# Editing an antibody Fv against a DUF7674 family protein

The target is a DUF7674 family protein from Edaphocola.

Target sequence: MIHKNEAAIAIIDIMPEAEQDIQTALNKGAFAVVQLFTQKIKQLVADERLAMAEQAMKIMDKIYGQGDHLLKLAVEHTFIFSLRSIAARTKNPCFWGCVPMGLYTAYIHQIYRSNI

Starting Fv, with the heavy chain (HC) and light chain (LC) each numbered sequentially: VH: EVQLVESGAEVKKPGASVKVSCKASGYTFTDHSIHWVRQAPGQRLEWMGWIYPKLDYAKYSQKFQDRVTITRDTSASTAYMELSSLRSEDTAIYYCARAERLRIDSNGIPKSPPLQYWGQGTLVTVSS VL: QSALTQPASVSGSPGQSITISCTGTSSDVGEFSFISWFQQHPGKAPKLMLYDVSKRPSGVSSRFSGSKSGNTASLTISGLQAEDEADYYCSSTDVFRPTVFGGGTKLTVL

In silico complex, binder last:
Amino acid sequence: MIHKNEAAIAIIDIMPEAEQDIQTALNKGAFAVVQLFTQKIKQLVADERLAMAEQAMKIMDKIYGQGDHLLKLAVEHTFIFSLRSIAARTKNPCFWGCVPMGLYTAYIHQIYRSNI
Amino acid sequence: EVQLVESGAEVKKPGASVKVSCKASGYTFTDHSIHWVRQAPGQRLEWMGWIYPKLDYAKYSQKFQDRVTITRDTSASTAYMELSSLRSEDTAIYYCARAERLRIDSNGIPKSPPLQYWGQGTLVTVSS
Amino acid sequence: QSALTQPASVSGSPGQSITISCTGTSSDVGEFSFISWFQQHPGKAPKLMLYDVSKRPSGVSSRFSGSKSGNTASLTISGLQAEDEADYYCSSTDVFRPTVFGGGTKLTVL
Repeated sequence: MIHKNEAAIAIIDIMPEAEQDIQTALNKGAFAVVQLFTQKIKQLVADERLAMAEQAMKIMDKIYGQGDHLLKLAVEHTFIFSLRSIAARTKNPCFWGCVPMGLYTAYIHQIYRSNI
Repeated sequence: EVQLVESGAEVKKPGASVKVSCKASGYTFTDHSIHWVRQAPGQRLEWMGWIYPKLDYAKYSQKFQDRVTITRDTSASTAYMELSSLRSEDTAIYYCARAERLRIDSNGIPKSPPLQYWGQGTLVTVSS
Repeated sequence: QSALTQPASVSGSPGQSITISCTGTSSDVGEFSFISWFQQHPGKAPKLMLYDVSKRPSGVSSRFSGSKSGNTASLTISGLQAEDEADYYCSSTDVFRPTVFGGGTKLTVL
């Protein structure tokens, strides 16, 4: 089980240019860390950098699967909730194939609960 | 050249504590995690924990979490491992090792954070 | 506990190939869980021989190769030499940096 600190360190490792922003978000809490990572992924998708976005989403998937309860909630309420709007930032039809299965399954569950 | 130099061998009595140092050189100390691994005579390598010096964040294996403390001094480029309540089965060589950073290259391929650089090891002997 | 299972020993004659297995769970050998192999001679610190399953650091002989299938990683040493006689450890390192070591395999060169 991992906490916000391990998540922040993994994000810094793959996005060293965001180090200062991630450290600032870490001081605010797990939601701020995951929200910032969500915005970075959204920007990668908007910039058509889908190979990097896919790898970043795989890290988000591990944060979701291995995270403590607060991290899991943060991923659900920031990234998974935003996933449709993230997909809208690209015209590439392969975007959904880049979404890891654990995140996609959680996204589908959110939609199903909303539409019942 | 990346080097990790550990403190000298120690002899301790049961119930005491030991603090092993690991001085790093040849790189930016705060950019890489330091792991601690021990090996009792004739036994397997055993991971104890790690520290990320930039954030002063340490995590421990479940086996050691009640007795181990891993710290650092960034001004001295040095990590420390302290093991308390020593027992005879804690007699071992204690290694520090530096991990590489996880990277994802421009093709989206992850690069591992291997333990490539090791200290020379510190023998800690716990005897009556 | 542990995690990575290795055979306790293997042996081979000079010039032969041998393979050492390392088996874990899917969480130990999965995506962003990085497999490394270490050689350790008596009285020495471990030496990294392979990382990311099959990649060799600079200075490591091409006689050392690696592969992974399912939850099992393998180290293969071809052209076995006397100096290859050592203990060999696999490890798995997570993207979040916890590390698990195998129990070690003693390689004897006959």

All structures here are computer models and all binding effects are predictions made from them, not measurements.

## Trial 1. LC E31→L + LC F96→P

LC E31→L + LC F96→P is predicted to weaken binding. In the starting design, LC F96 of CDR-L3 lies against target I2, E6, A10, K62, I63 and Q66, while LC E31 of CDR-L1 forms a salt bridge with target K58 and a backbone hydrogen bond to K62. The variant docks differently: the leucine has no lasting contact, and the proline meets target M101 and Y104 instead. Losing the broad aromatic contact or the charge pair could explain the move. The starting design remains the incumbent, the best design so far.

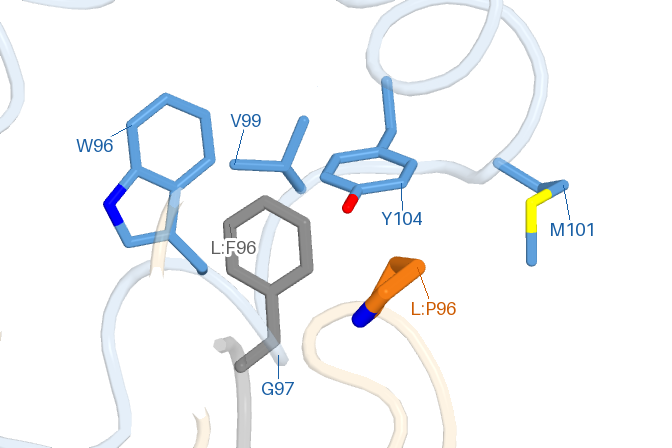
LC F96→P near target M101 and Y104, with the old binder laid onto the new pose; close-ups show the old side chain in gray, the new in orange and the target in blue. Throughout, dashed lines are the polar contacts of just the one model drawn; the text goes by what most predictions agree on, which may be fewer bonds.

## Trial 2. HC Y57→S + HC I104→N

HC Y57→S + HC I104→N is predicted to destabilize the complex severely. HC Y57 of CDR-H2 rests on target N5 and E6 and hydrogen-bonds to E6, and HC I104 of CDR-H3 contacts target I14, M52 and Q55. The variant cannot be placed reliably, plausibly because serine lacks tyrosine's reach and asparagine suits nonpolar neighbors poorly. Neither edit is kept.

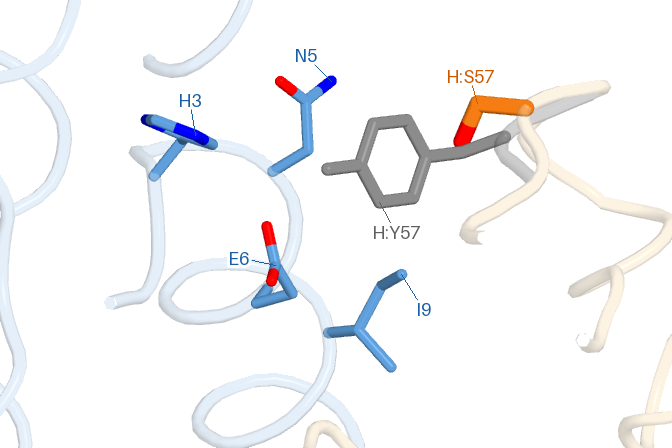
HC Y57→S beside target N5, E6 and I9, with the variant laid onto the earlier pose.

## Trial 3. HC S33→R + HC L55→F

HC S33→R + HC L55→F is predicted to strengthen binding. At HC 55 in CDR-H2, leucine touches target I9 and Q23; phenylalanine keeps these and adds A8, I12 and L26. The larger ring appears to cover this mostly hydrophobic helical surface more fully. HC 33 in CDR-H1 has no consistent contact as either residue, though its contribution cannot be separated out.

The gain comes even though LC R97 loses its salt bridge with target D13 and HC D31 approaches the similarly charged target E19. Both edits enter the incumbent.

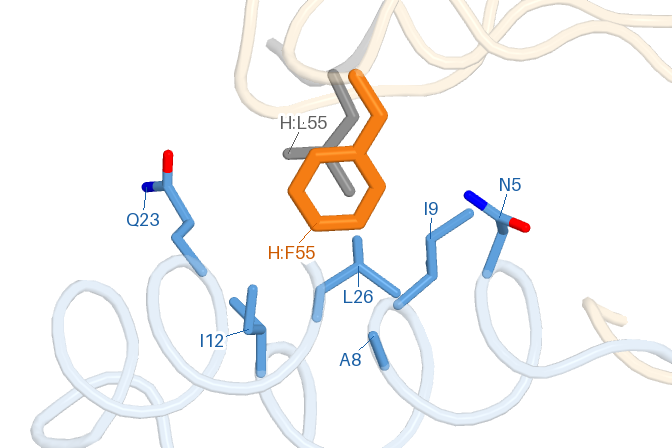
HC L55→F among target A8, I9, I12, Q23 and L26.

## Trial 4. HC Y52→F + HC S106→G + LC S33→Q

HC Y52→F + HC S106→G + LC S33→Q is predicted to be harmful. HC 52 in CDR-H2 sits against target I9 with or without its hydroxyl, and the other two positions stay clear of the target before and after. The contacts do not explain the loss, and the incumbent stands.

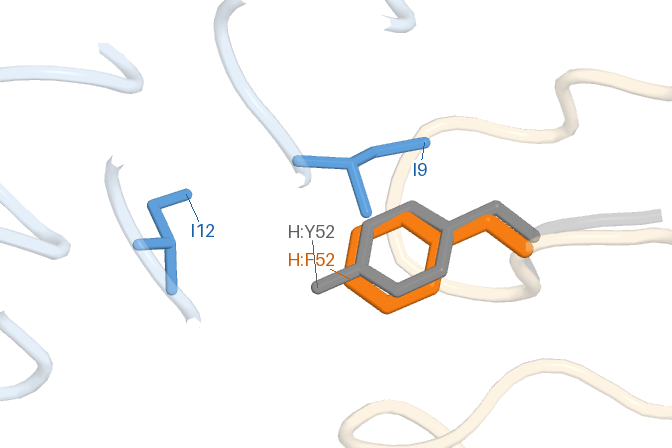
HC Y52→F next to target I9 and I12.

## Trial 5. LC V95→E + LC F96→N

With LC V95→E + LC F96→N, binding is predicted to weaken sharply. In the incumbent, LC V95 only grazes target A10, while LC F96 nestles among target I2, A10, K62 and I63. No dependable binding mode emerges for the variant. A charged and a polar side chain probably make poor partners for this largely nonpolar patch, where they would have to shed water with little in return. The pair is discarded.

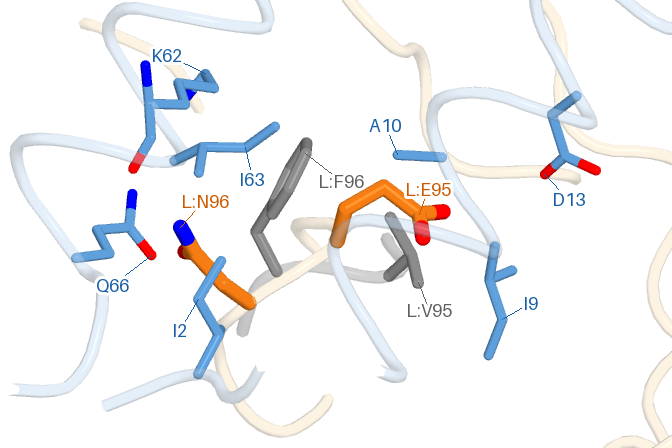
LC V95→E + LC F96→N near target I2, A10, K62 and I63, with the variant laid onto the earlier pose.

## Trial 6. HC Y52→H + HC F55→M + HC Y57→N

HC Y52→H + HC F55→M + HC Y57→N is predicted to be very harmful. The original CDR-H2 rings together cover a helical stretch of the target from N5 to I12, with HC F55 also reaching Q23 and L26. Smaller or more flexible replacements presumably cannot reproduce that surface, and asparagine may be too short for the hydrogen bond to target E6. The variant's placement is uncertain, and the incumbent is unchanged.

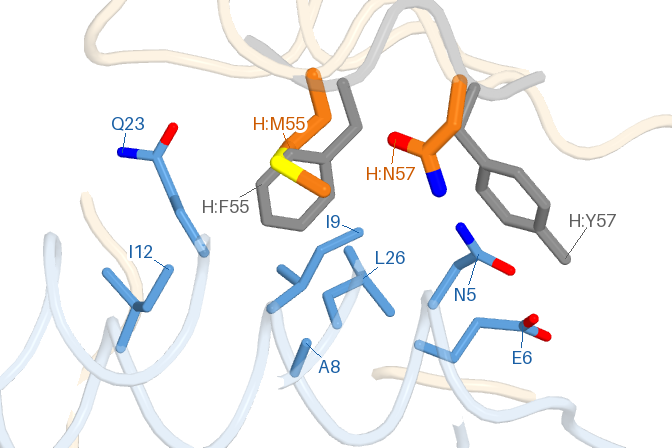
HC F55→M + HC Y57→N near target N5, E6, I9, I12 and L26, with the variant laid onto the earlier pose.

## Trial 7. HC Y52→N + HC R101→K

A large destabilization of the complex is predicted for HC Y52→N + HC R101→K. The edits replace the ring on target I9 and the CDR-H3 arginine that pairs with target D13. Lysine preserves the charge but lacks arginine's broad hydrogen-bonding group, and asparagine offers little nonpolar surface. Either could matter, but the variant gives no trustworthy structure to inspect and is set aside.

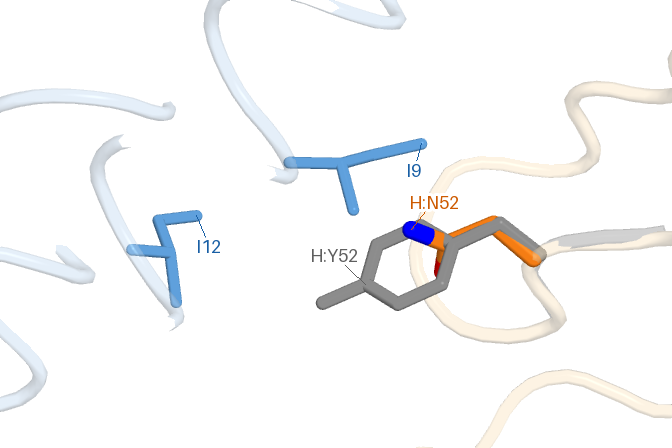
HC Y52→N beside target I9 and I12, with the variant laid onto the earlier pose.

## Trial 8. HC I104→M + HC G108→D

HC I104→M + HC G108→D is predicted to be harmless, with about the same binding as the incumbent. Methionine at HC 104 keeps target M52 and exchanges I14 and Q55 for M15, which suggests that another sizable hydrophobic residue can serve here. HC 108 loses its faint contact with target Q55, which HC I109 now touches.

Elsewhere, HC Y57 gives up its hydrogen bond to target E6 but gains I9, and LC F96 gains target A7. These exchanges seem to balance, and the edits are not carried forward.

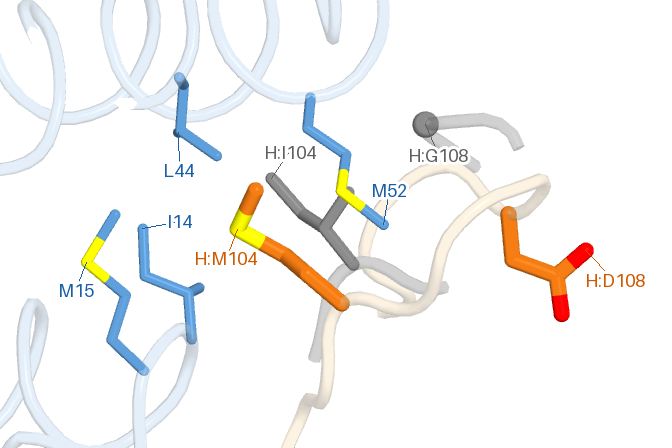
HC I104→M + HC G108→D near target I14, M15 and M52, with the old binder laid onto the new pose.

## Trial 9. HC I104→V + HC G108→R + LC F96→W

HC I104→V + HC G108→R + LC F96→W is predicted to weaken binding greatly. The shorter valine retains target I14 but loses M52 and Q55, HC L102 also leaves I14, and the arginine finds no steady partner. Tryptophan keeps the contacts of LC F96 and adds target I59, while HC R101 gains a salt bridge with target E19.

Added contacts therefore do not guarantee a better design. Thinner CDR-H3 packing is one possible cause, although the tryptophan and arginine cannot be cleared. The incumbent is retained.

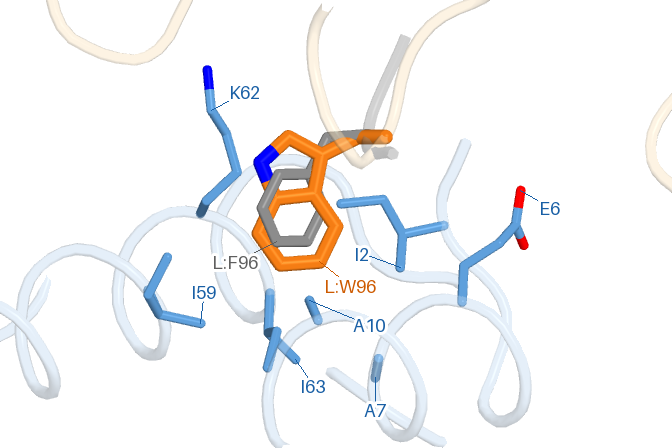
LC F96→W among target I2, A10, I59, K62 and I63.

## Trial 10. HC K59→N + HC R101→N + LC F32→D

HC K59→N + HC R101→N + LC F32→D is predicted to destabilize the complex. At HC 59 in CDR-H2, a salt bridge with target E6 becomes a hydrogen bond; at HC 101, the salt bridge with target D13 becomes simple contact. LC 32 in CDR-L1, previously just brushing target K58 and K62, now forms a salt bridge with K62. HC F55 also loses target A8, and LC F96 gains A7.

The new charge pair apparently fails to repay the loss of positive charge opposite the target's acidic residues. None of the edits is adopted.

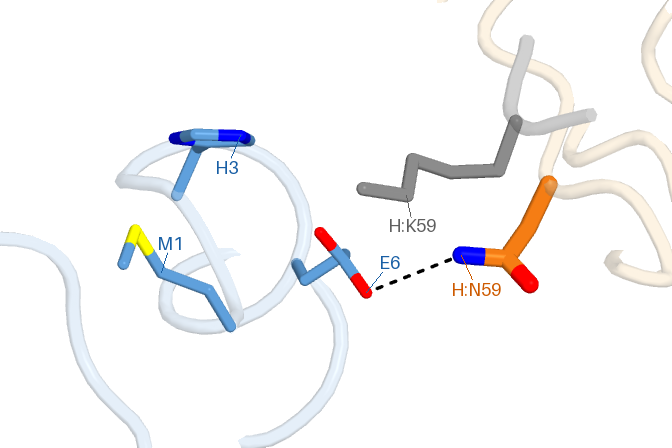
HC K59→N near target M1, H3 and E6.

## Trial 11. HC D105→F + LC F32→V

For HC D105→F + LC F32→V, the predicted effect on binding is roughly neutral. HC D105 in CDR-H3 has no regular partner, whereas phenylalanine reaches target E17 and M52. Valine at LC 32 drops the light contacts with target K58 and K62. HC Y57 again trades its hydrogen bond to target E6 for contact with I9, HC F55 loses A8, and LC F96 picks up A7. Gains and losses may cancel, and the incumbent stays.

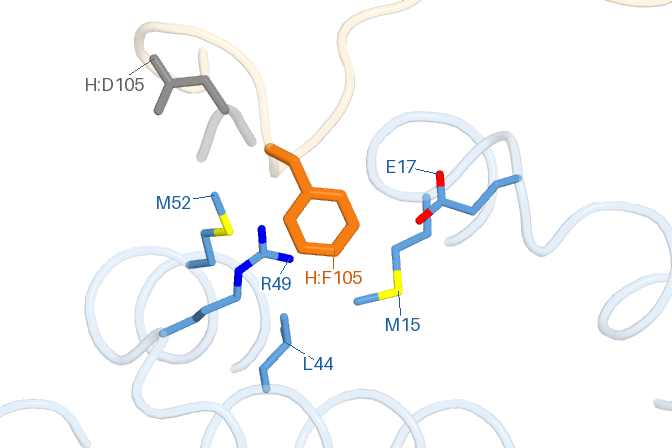
HC D105→F near target E17 and M52, with the old binder laid onto the new pose.

## Trial 12. HC Y57→P + HC R101→L + LC V95→K

HC Y57→P + HC R101→L + LC V95→K is predicted to be severely harmful. Proline cannot supply tyrosine's hydrogen bond to target E6 and may distort CDR-H2. Leucine cannot form a salt bridge with target D13, and lysine puts a charge where valine skims target A10. The variant settles into no convincing pose, so the cause remains open, and it is not kept.

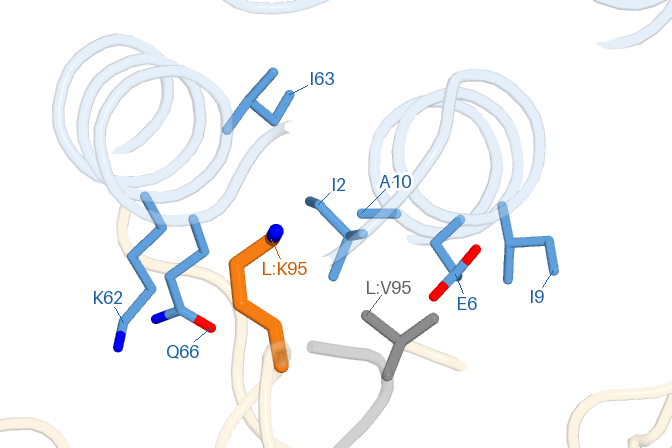
LC V95→K near target I9, A10 and K62, with the variant laid onto the earlier pose.

## Trial 13. HC S106→G + LC E31→D

HC S106→G + LC E31→D is predicted to be helpful. Neither position holds a steady contact before or after, as LC E31 no longer has its original salt bridge in the incumbent. The contacts thus leave the gain unexplained, although glycine might let CDR-H3 adopt a more favorable shape. The same glycine is part of the weaker variant in trial 4, so its value may depend on the accompanying edits. Both edits join the incumbent.

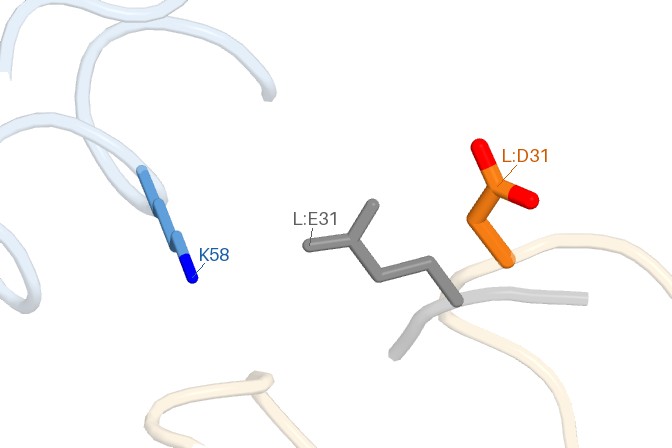
LC E31→D near target K58.

## Trial 14. HC K54→H + HC N107→Y + LC V95→Y

HC K54→H + HC N107→Y + LC V95→Y is predicted to destabilize the complex markedly. HC K54 in CDR-H2 lies against target E19 and Q23 and forms a salt bridge with E19. Histidine hydrogen-bonds to both but, being mostly uncharged, loses the ionic pairing. HC 107 loses a slight contact with target K58, LC 95 exchanges marginal contacts with target I2, E6 and I9 for packing on I59, and HC I104 gains target M52.

The missing charge or the extra bulk could be responsible. The incumbent holds.

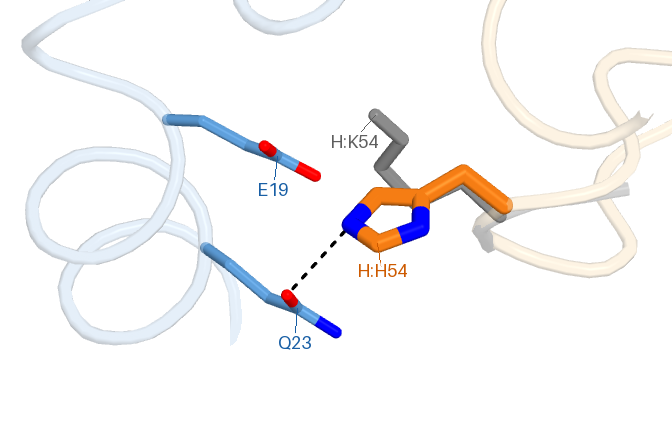
HC K54→H beside target E19 and Q23.

## Trial 15. HC G108→Q + LC F34→Y + LC P98→I

HC G108→Q + LC F34→Y + LC P98→I is predicted to stabilize the complex. The edited residues do little directly: HC 108 exchanges a backbone hydrogen bond to target K58 for a glancing contact with M52, and neither LC position engages the target before or after.

The pose shifts, however. HC R101 moves its salt bridge from target D13 to E19, HC R33 takes over D13, and HC Y52 gains a hydrogen bond to E19, while HC F55 loses A8. The benefit plausibly comes from this fuller pairing of the target's acidic side chains, though no single edit can be credited. All three are carried forward.

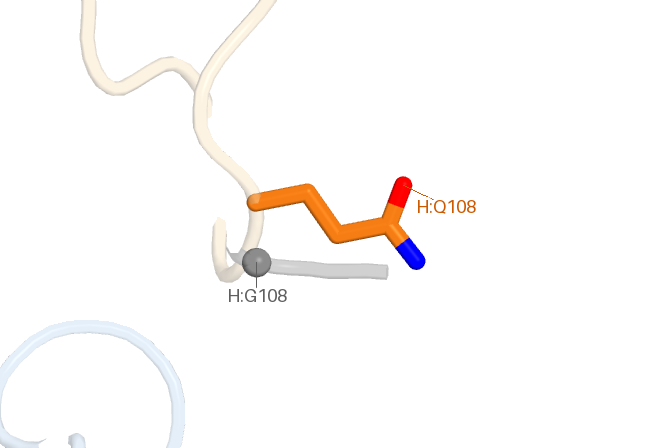
HC G108→Q, with the old binder laid onto the new pose and no target residue close enough to draw.

## Trial 16. HC D31→S + HC Y52→S + HC G106→A

Binding is predicted to weaken with HC D31→S + HC Y52→S + HC G106→A. Serine at HC 31 in CDR-H1 removes a negative charge near target E19, which should in principle help. Serine at HC 52, however, scarcely reaches target I9 and loses the hydrogen bond to E19. Alanine at HC 106 loses the backbone hydrogen bond that glycine now makes to target R49, and HC N107 leaves target M52. These losses probably outweigh any relief from repulsion, and the edits are dropped.

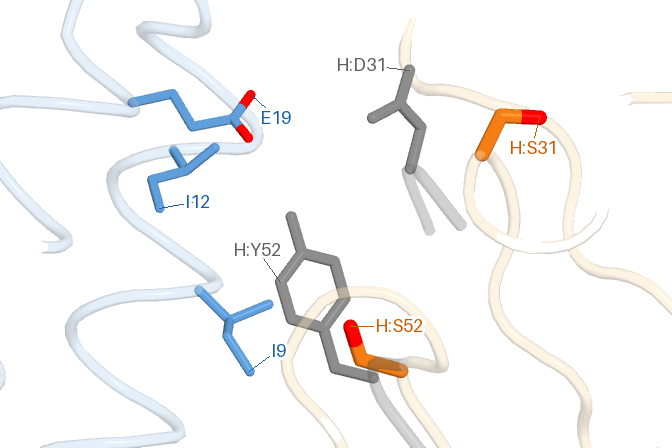
HC D31→S + HC Y52→S near target I9, I12 and E19.

## The final design and what the target wants

The best design is the incumbent from trial 15, which carries HC S33→R + HC L55→F + HC S106→G + HC G108→Q + LC E31→D + LC F34→Y + LC P98→I. Its interface is modeled with confidence, and it is predicted to bind far better than the starting Fv.

Final sequence: VH: EVQLVESGAEVKKPGASVKVSCKASGYTFTDHRIHWVRQAPGQRLEWMGWIYPKFDYAKYSQKFQDRVTITRDTSASTAYMELSSLRSEDTAIYYCARAERLRIDGNQIPKSPPLQYWGQGTLVTVSS VL: QSALTQPASVSGSPGQSITISCTGTSSDVGDFSYISWFQQHPGKAPKLMLYDVSKRPSGVSSRFSGSKSGNTASLTISGLQAEDEADYYCSSTDVFRITVFGGGTKLTVL

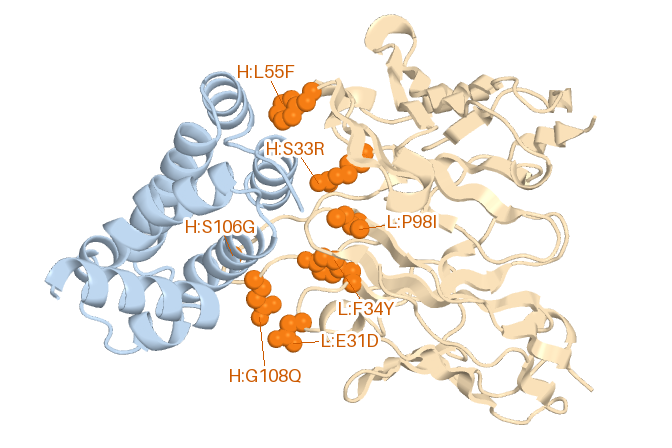
The whole final complex, with the target in pale blue, the binder in pale orange and side chains that differ from the start as orange spheres.

Every trial combines edits, so preferences at single positions are inferences. The predictions favor an aromatic CDR-H2 surface, with HC W50, Y52 and F55 around target I9, F55 extending to I12, Q23 and L26, and HC Y57 on N5 and E6. Tyrosine suits HC 52 and 57, where it both packs and hydrogen-bonds to a target glutamate. They also favor long, positively charged side chains opposite the target's acids: HC K59 for E6, HC R33 for D13, and HC K54 and R101 for E19.

In CDR-H3, the models prefer a sizable hydrophobic residue at HC 104 near target M52, isoleucine or about equally methionine, and glycine at HC 106, whose backbone meets target R49. On the light chain, they favor F96 against target I2, A10, K62 and I63, with the compact V95 beside it. LC F32 also contacts the target but appears more replaceable.

The predictions argue against giving up the CDR-H2 rings, neutralizing the basic residues, putting a shorter or polar side chain at HC 104, and adding charge or bulk at LC 95. No variant that replaces LC F96 matches its incumbent, even with a larger ring. Positions with little direct contact remain worth varying, since edits there accompany predicted gains as well as losses.